# Shaping a minibinder against bacterial Pal

Pal, the peptidoglycan-associated lipoprotein, helps tether the outer membrane of Gram-negative bacteria to the cell wall. The site considered here is a helical face and its neighboring loops, covered by two helices of an 82-residue minibinder.

Target sequence: MGTVYFPFNASDLTEEARATLAQNADYLARRPDTKVQIEGHCDNRGSTEYNLALGERRALSVKAYLVKLGVAPDRMEVISYGEERPADPDQSEEAFARNRRAEFKPLSP

Starting binder: NRIEEFAKSLKISLKYLKKEGKLDLAKESIADIVKTMIFVFGDEITKEELRKYLIEEAKDFLDPDNLEKIIDEIIDEVINNQ

All structures and binding effects below are predicted by computation, and none is measured in a laboratory. Every change is in the binder, and each mutant is compared with the parent, the best design so far.

## Phenylalanine 6 to tryptophan, tyrosine 16 to lysine, isoleucine 33 to threonine

By the model, this mutant is far less likely to bind. In the parent, Phe6 rests on Pal's Arg57 and Leu60, Tyr16 on Gly46, Ser47 and Tyr50, and Ile33 on Arg57. The mutant has no reliable placement, so disruption of this packing is only a plausible explanation.

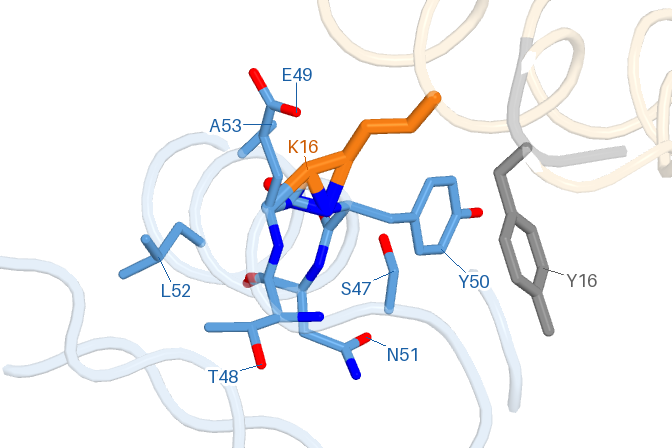
Tyrosine 16 to lysine near Pal's Ser47 through Ala53, with the old side chain gray, the new one orange and target residues blue. These views use one predicted model apiece and draw its polar contacts as dashes; the text counts only contacts that most of the models share.

## Isoleucine 12 to tryptophan, isoleucine 33 to glutamine

Binding becomes less likely in the model. The parent's Ile12 lies against Pal's Glu49 and Ala53, and Ile33 against Arg57. Tryptophan adds bulk and glutamine adds polarity, either of which might spoil the fit, but the mutant's position is too uncertain to tell.

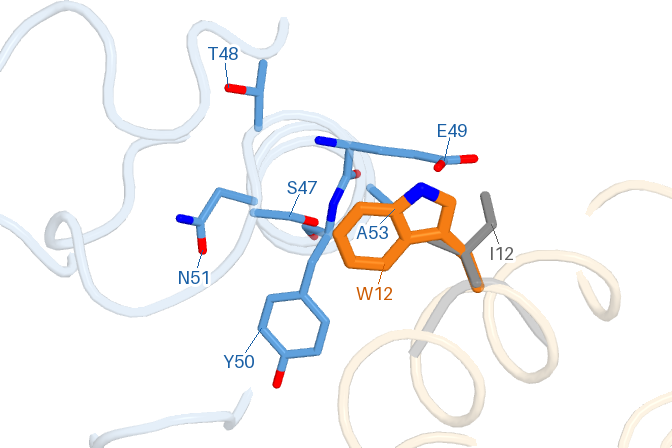
Isoleucine 12 to tryptophan, overlaid on the parent's pose near Pal's Glu49, Tyr50 and Ala53.

## Phenylalanine 6 to histidine, tyrosine 16 to phenylalanine, aspartate 32 to leucine

The model rates this mutant less likely to bind and cannot place it reliably. The parent's Asp32 touches Pal's Ala10 and hydrogen bonds to the Ser11 side chain and the backbone of Ser11 and Asp12. Leucine's side chain cannot make those bonds, though the two altered rings may also matter.

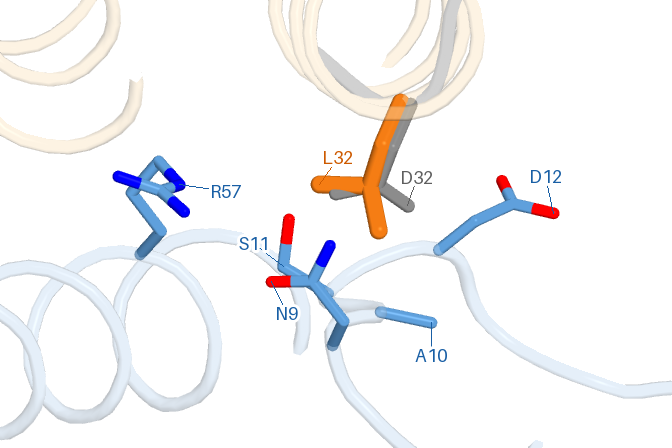
Aspartate 32 to leucine, overlaid on the parent's pose beside Pal's Asn9 through Asp12 and Arg57.

## Phenylalanine 6 to tryptophan, tyrosine 16 to tryptophan, aspartate 32 to glutamate

This combination is predicted to be much less likely to bind, and no dependable pose emerges. All three side chains grow. Glutamate keeps the charge, but its extra carbon could misalign the bonds to Pal's Ser11 loop, while the tryptophans could crowd the first helix's contacts.

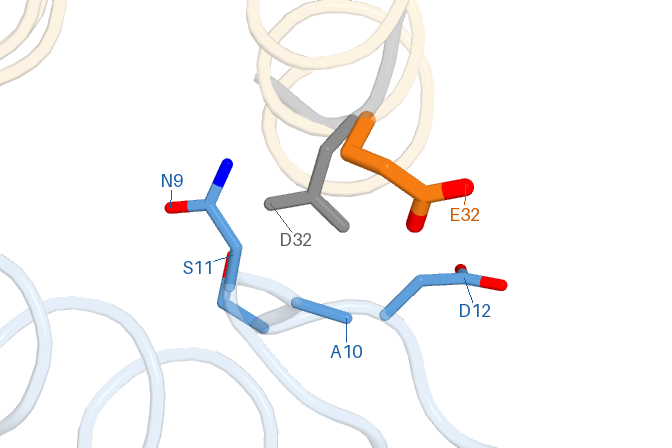
Aspartate 32 to glutamate, overlaid on the parent's pose beside Pal's Asn9 through Asp12.

## Phenylalanine 6 to leucine, isoleucine 12 to leucine, tyrosine 16 to alanine

The model finds this mutant far more likely to bind, and it becomes the parent. Leu6 keeps the contacts with Pal's Arg57 and Leu60, Leu12 retains only Ala53, and Ala16 meets Glu49 and Tyr50.

The binder also shifts. Its Arg2 reaches Pal's Val67, its Leu17 meets Tyr50, and its Lys19 forms a salt bridge with Glu49, while its Ser9 loses a hydrogen bond to Arg57. Shedding two rings may let the helix settle differently, but no single change can take the credit.

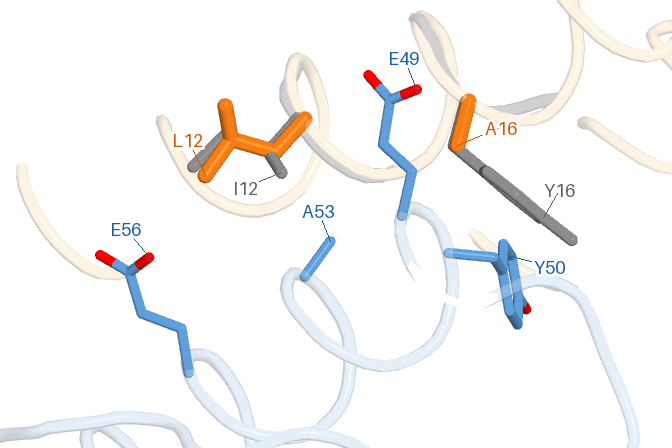
Tyrosine 16 to alanine and isoleucine 12 to leucine near Pal's Glu49, Tyr50 and Ala53, with the old binder overlaid on the new pose.

## Alanine 16 to glutamate

This single change leaves the binder far less likely to bind, by the model. Ala16 sat against Pal's Glu49 and Tyr50, whereas Glu16 touches Arg45 in a different pose. A carboxylate may be unwelcome beside the negatively charged Glu49 and costly to bury against a ring.

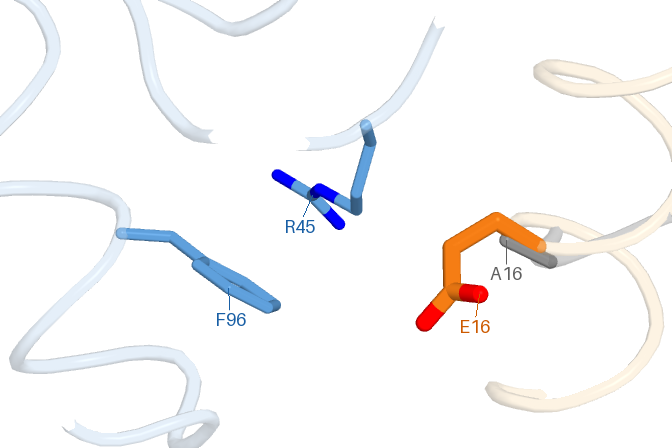
Alanine 16 to glutamate near Pal's Arg45 and Phe96, with the old binder overlaid on the new pose.

## Phenylalanine 39 to leucine

The prediction is a mutant less likely to bind. On the second helix, Phe39 contacts Pal's Arg18 and Tyr65, and its backbone hydrogen bonds to Lys68. Leu39 touches Pal's Leu13 and Arg18 but loses the other two partners, perhaps because it has less reach.

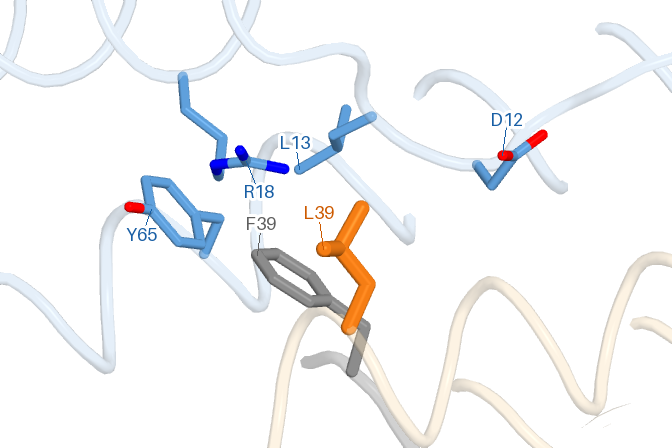
Phenylalanine 39 to leucine among Pal's Leu13, Arg18 and Tyr65.

## Leucine 12 to isoleucine, alanine 16 to phenylalanine, leucine 17 to methionine

Together these make binding much less likely in the model. Ile12 adds Pal's Glu49 to its Ala53 contact, Phe16 lies along Gly46, Ser47 and Tyr50, and Met17 gives up Tyr50 without finding a steady partner. The binder shifts toward its starting contacts and loses the salt bridge between its Lys19 and Pal's Glu49, which may contribute to the drop.

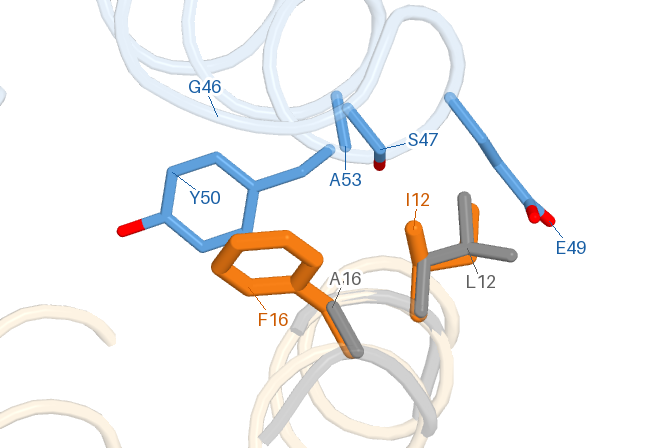
Alanine 16 to phenylalanine and leucine 12 to isoleucine near Pal's Gly46, Tyr50 and Ala53, with the old binder overlaid on the new pose.

## Phenylalanine 39 to methionine

This mutant is more likely to bind, according to the model, and is carried forward. Met39 keeps only Pal's Arg18 from the ring's contacts, but the binder's Thr36 gains packing against Pal's Ser11, and its Val40 against Ser61. Long, flexible and unbranched, methionine may let the helix seat itself in a way that neither phenylalanine nor leucine allows.

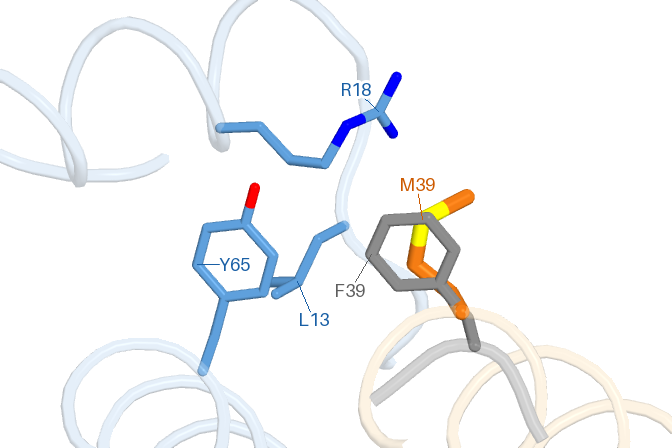
Phenylalanine 39 to methionine among Pal's Leu13, Arg18 and Tyr65.

## Alanine 16 to phenylalanine, leucine 17 to methionine

The model judges the pair more likely to bind, making this the new parent. The pose shifts, and where Ala16 touched Pal's Glu49 and Tyr50, Phe16 nestles among Phe8, Arg45, Gly46 and Tyr50. Met17 moves from Tyr50 to Pal's Phe8 and Asn9, so both changes plausibly help cover an aromatic patch. The binder's Ser9 also regains its bond to Arg57, though its Leu6 leaves Leu60.

The same pair fared badly alongside Ile12 and Phe39. Here it accompanies Leu12 and Met39, and either difference could matter.

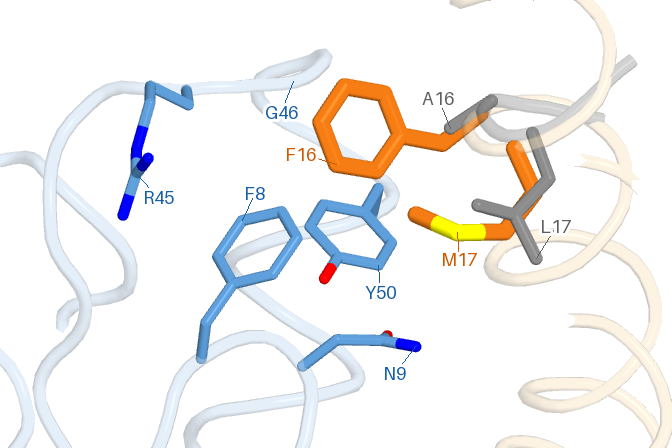
Alanine 16 to phenylalanine and leucine 17 to methionine near Pal's Phe8, Asn9, Arg45 and Tyr50, with the old binder overlaid on the new pose.

## Serine 9 to asparagine, phenylalanine 16 to glutamate, lysine 22 to aspartate

By the model, the result is far less likely to bind, with no trustworthy pose. The changes alter a hydrogen-bond partner of Pal's Arg57, replace the ring between Phe8 and Tyr50 with a charge, and reverse the charge of a loop residue that only grazes Phe8. Glutamate is a reasonable suspect, given its earlier showing at position 16.

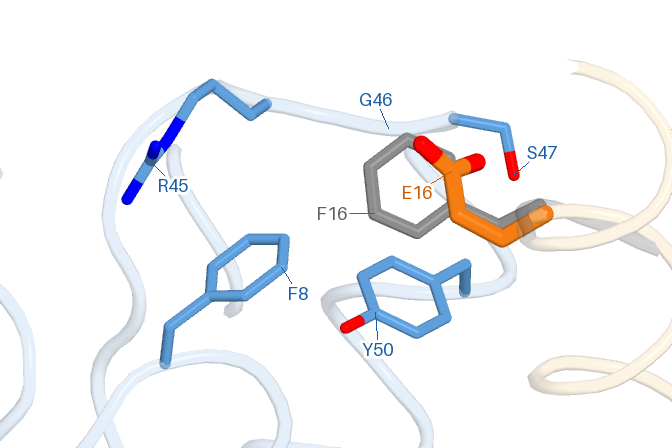
Phenylalanine 16 to glutamate, overlaid on the parent's pose near Pal's Phe8, Arg45 and Tyr50.

## Lysine 22 to leucine, threonine 36 to tyrosine

The mutant comes out much less likely to bind in the model, which cannot settle on a placement. Lys22 has little contact to lose, whereas Thr36 hydrogen bonds to Pal's Ser11. Tyrosine also has a hydroxyl, but carries it on a large ring that may not fit here.

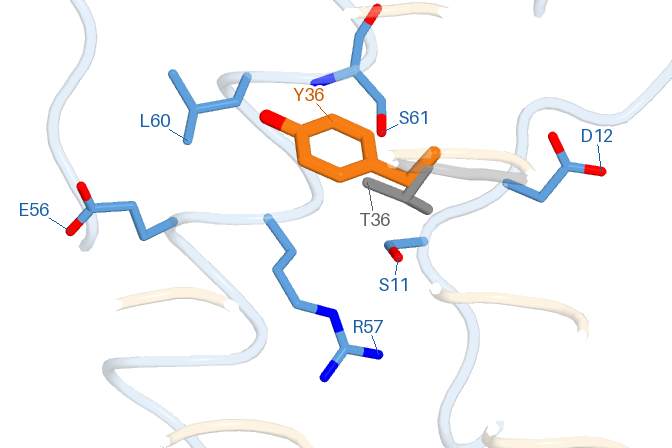
Threonine 36 to tyrosine, overlaid on the parent's pose near Pal's Ser11, Arg57 and Leu60.

## Phenylalanine 16 to methionine, methionine 39 to isoleucine

Though both positions stay hydrophobic, binding is predicted to be far less likely. Met16 keeps Pal's Phe8 and Tyr50 but loses Arg45 and Gly46. In this parent Met39 rests on Pal's Ala64, Tyr65 and Lys68, whereas Ile39 only brushes that helix. The salt bridge between the binder's Asp32 and Pal's Arg57 also disappears. Shape seems to matter as well as hydrophobicity.

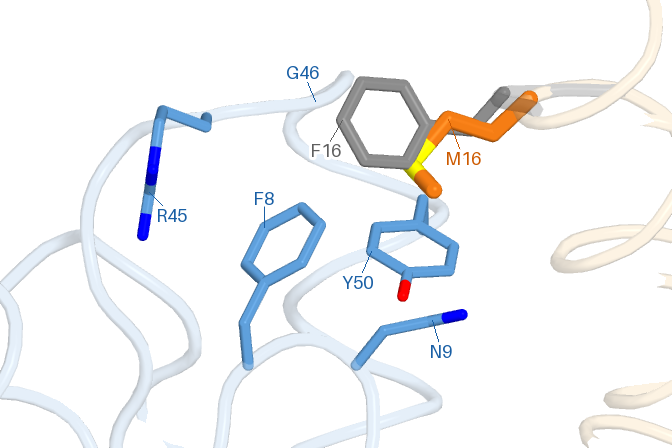
Phenylalanine 16 to methionine near Pal's Phe8, Arg45, Gly46 and Tyr50.

## Phenylalanine 16 to glutamine, lysine 22 to glutamate

The model considers this mutant far less likely to bind. Gln16 keeps Pal's Gly46 and Tyr50 and hydrogen bonds to the Ser47 backbone, but loses Phe8 and Arg45. Glu22 finds no lasting partner. The binder's Met17 also leaves Phe8, and its Ser29 loses a bond to Pal's Asn9. The new hydrogen bond apparently cannot repay these losses.

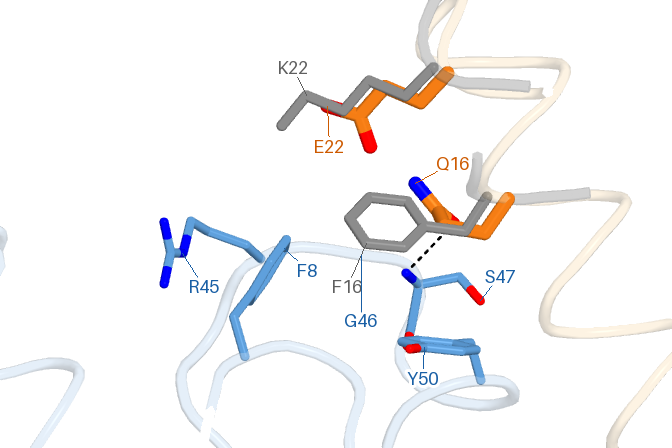
Phenylalanine 16 to glutamine and lysine 22 to glutamate near Pal's Phe8, Ser47 and Tyr50.

## Serine 9 to tryptophan, methionine 39 to glutamine

These changes yield a design much less likely to bind, by the model. Trp9 trades serine's hydrogen bond to Pal's Arg57 for packing on Arg57 and Leu60. Gln39 swaps methionine's packing for hydrogen bonds to Pal's Ser61. The binder's Leu6 and Ser13 both lose Arg57, suggesting that the bulky ring disturbs its neighbors. Pal's Glu56 gains a salt bridge with the binder's Lys8 but also lies near its like-charged Glu5.

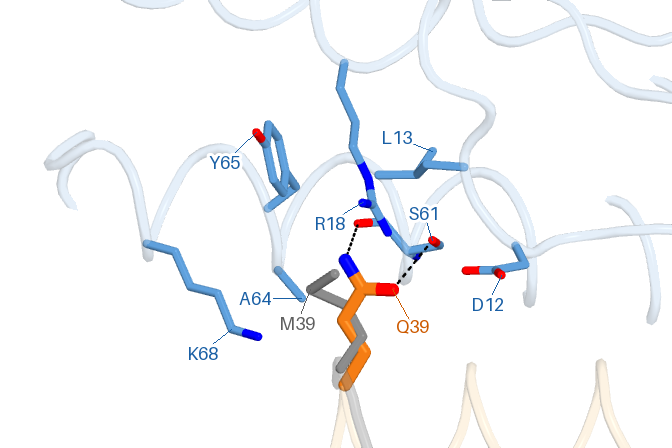
Methionine 39 to glutamine near Pal's Ser61, Ala64, Tyr65 and Lys68.

## Serine 13 to threonine, aspartate 32 to alanine

In the model, this mutant is far less likely to bind and lacks a reliable pose. Both original residues engage Pal's Arg57, Ser13 through a hydrogen bond and Asp32 through a salt bridge. Alanine can make neither that bridge nor aspartate's bonds to the Ser11 loop. This is the likelier cause, although threonine's added methyl is not tested alone.

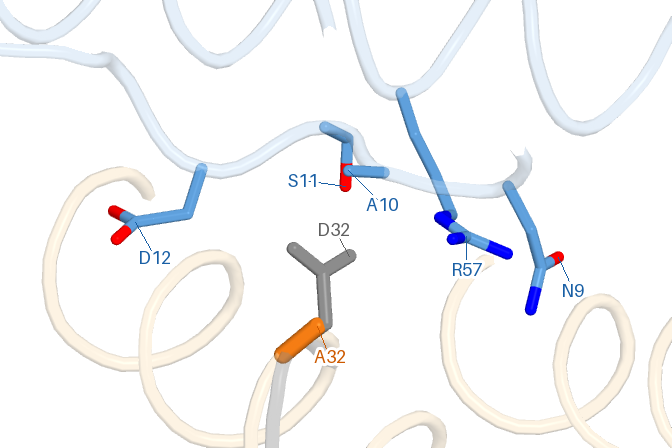
Aspartate 32 to alanine, overlaid on the parent's pose beside Pal's Asn9 through Asp12 and Arg57.

## What Pal wants from a binder

The best design overall carries Leu6, Leu12, Phe16, Met17 and Met39. By the model, it is far more likely to bind than the starting design, and its interface is predicted with confidence.

Final binder: NRIEELAKSLKLSLKFMKKEGKLDLAKESIADIVKTMIMVFGDEITKEELRKYLIEEAKDFLDPDNLEKIIDEIIDEVINNQ

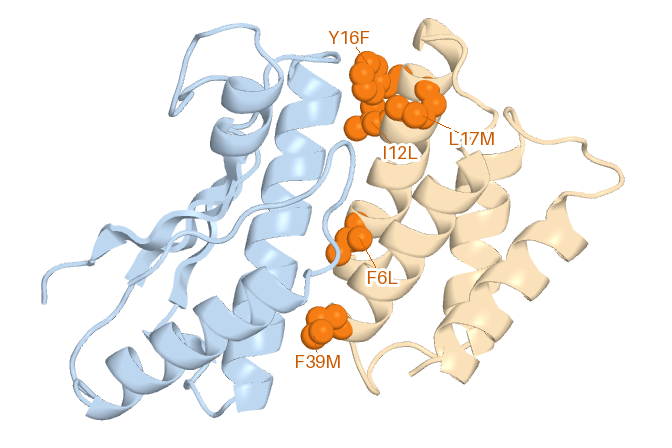
The final complex, with Pal pale blue, the binder pale orange and side chains that differ from the start as orange spheres.

The predictions favor a polar center flanked by hydrophobic packing. At the center, the binder's Ser9, Ser13 and Asp32 engage Pal's Arg57, with Leu6 and Ile33 packed against it. The binder's Ser29, Asp32 and Thr36 hydrogen bond to Pal's loop from Asn9 to Asp12. Short polar side chains appear to suit these bonds, although their replacements all come with other changes.

On one flank, the predictions favor Phe16 and Met17 against Pal's aromatic patch of Phe8 and Tyr50, with Leu12 alongside. On the other, they favor flexible Met39 against Pal's Ala64, Tyr65 and Lys68, with the binder's Val40 on Leu60.

They argue against charged or polar side chains at binder position 16, branched ones at 39, and losing the aspartate at 32. Every mutant that adds a tryptophan also fares worse, though none tests it alone.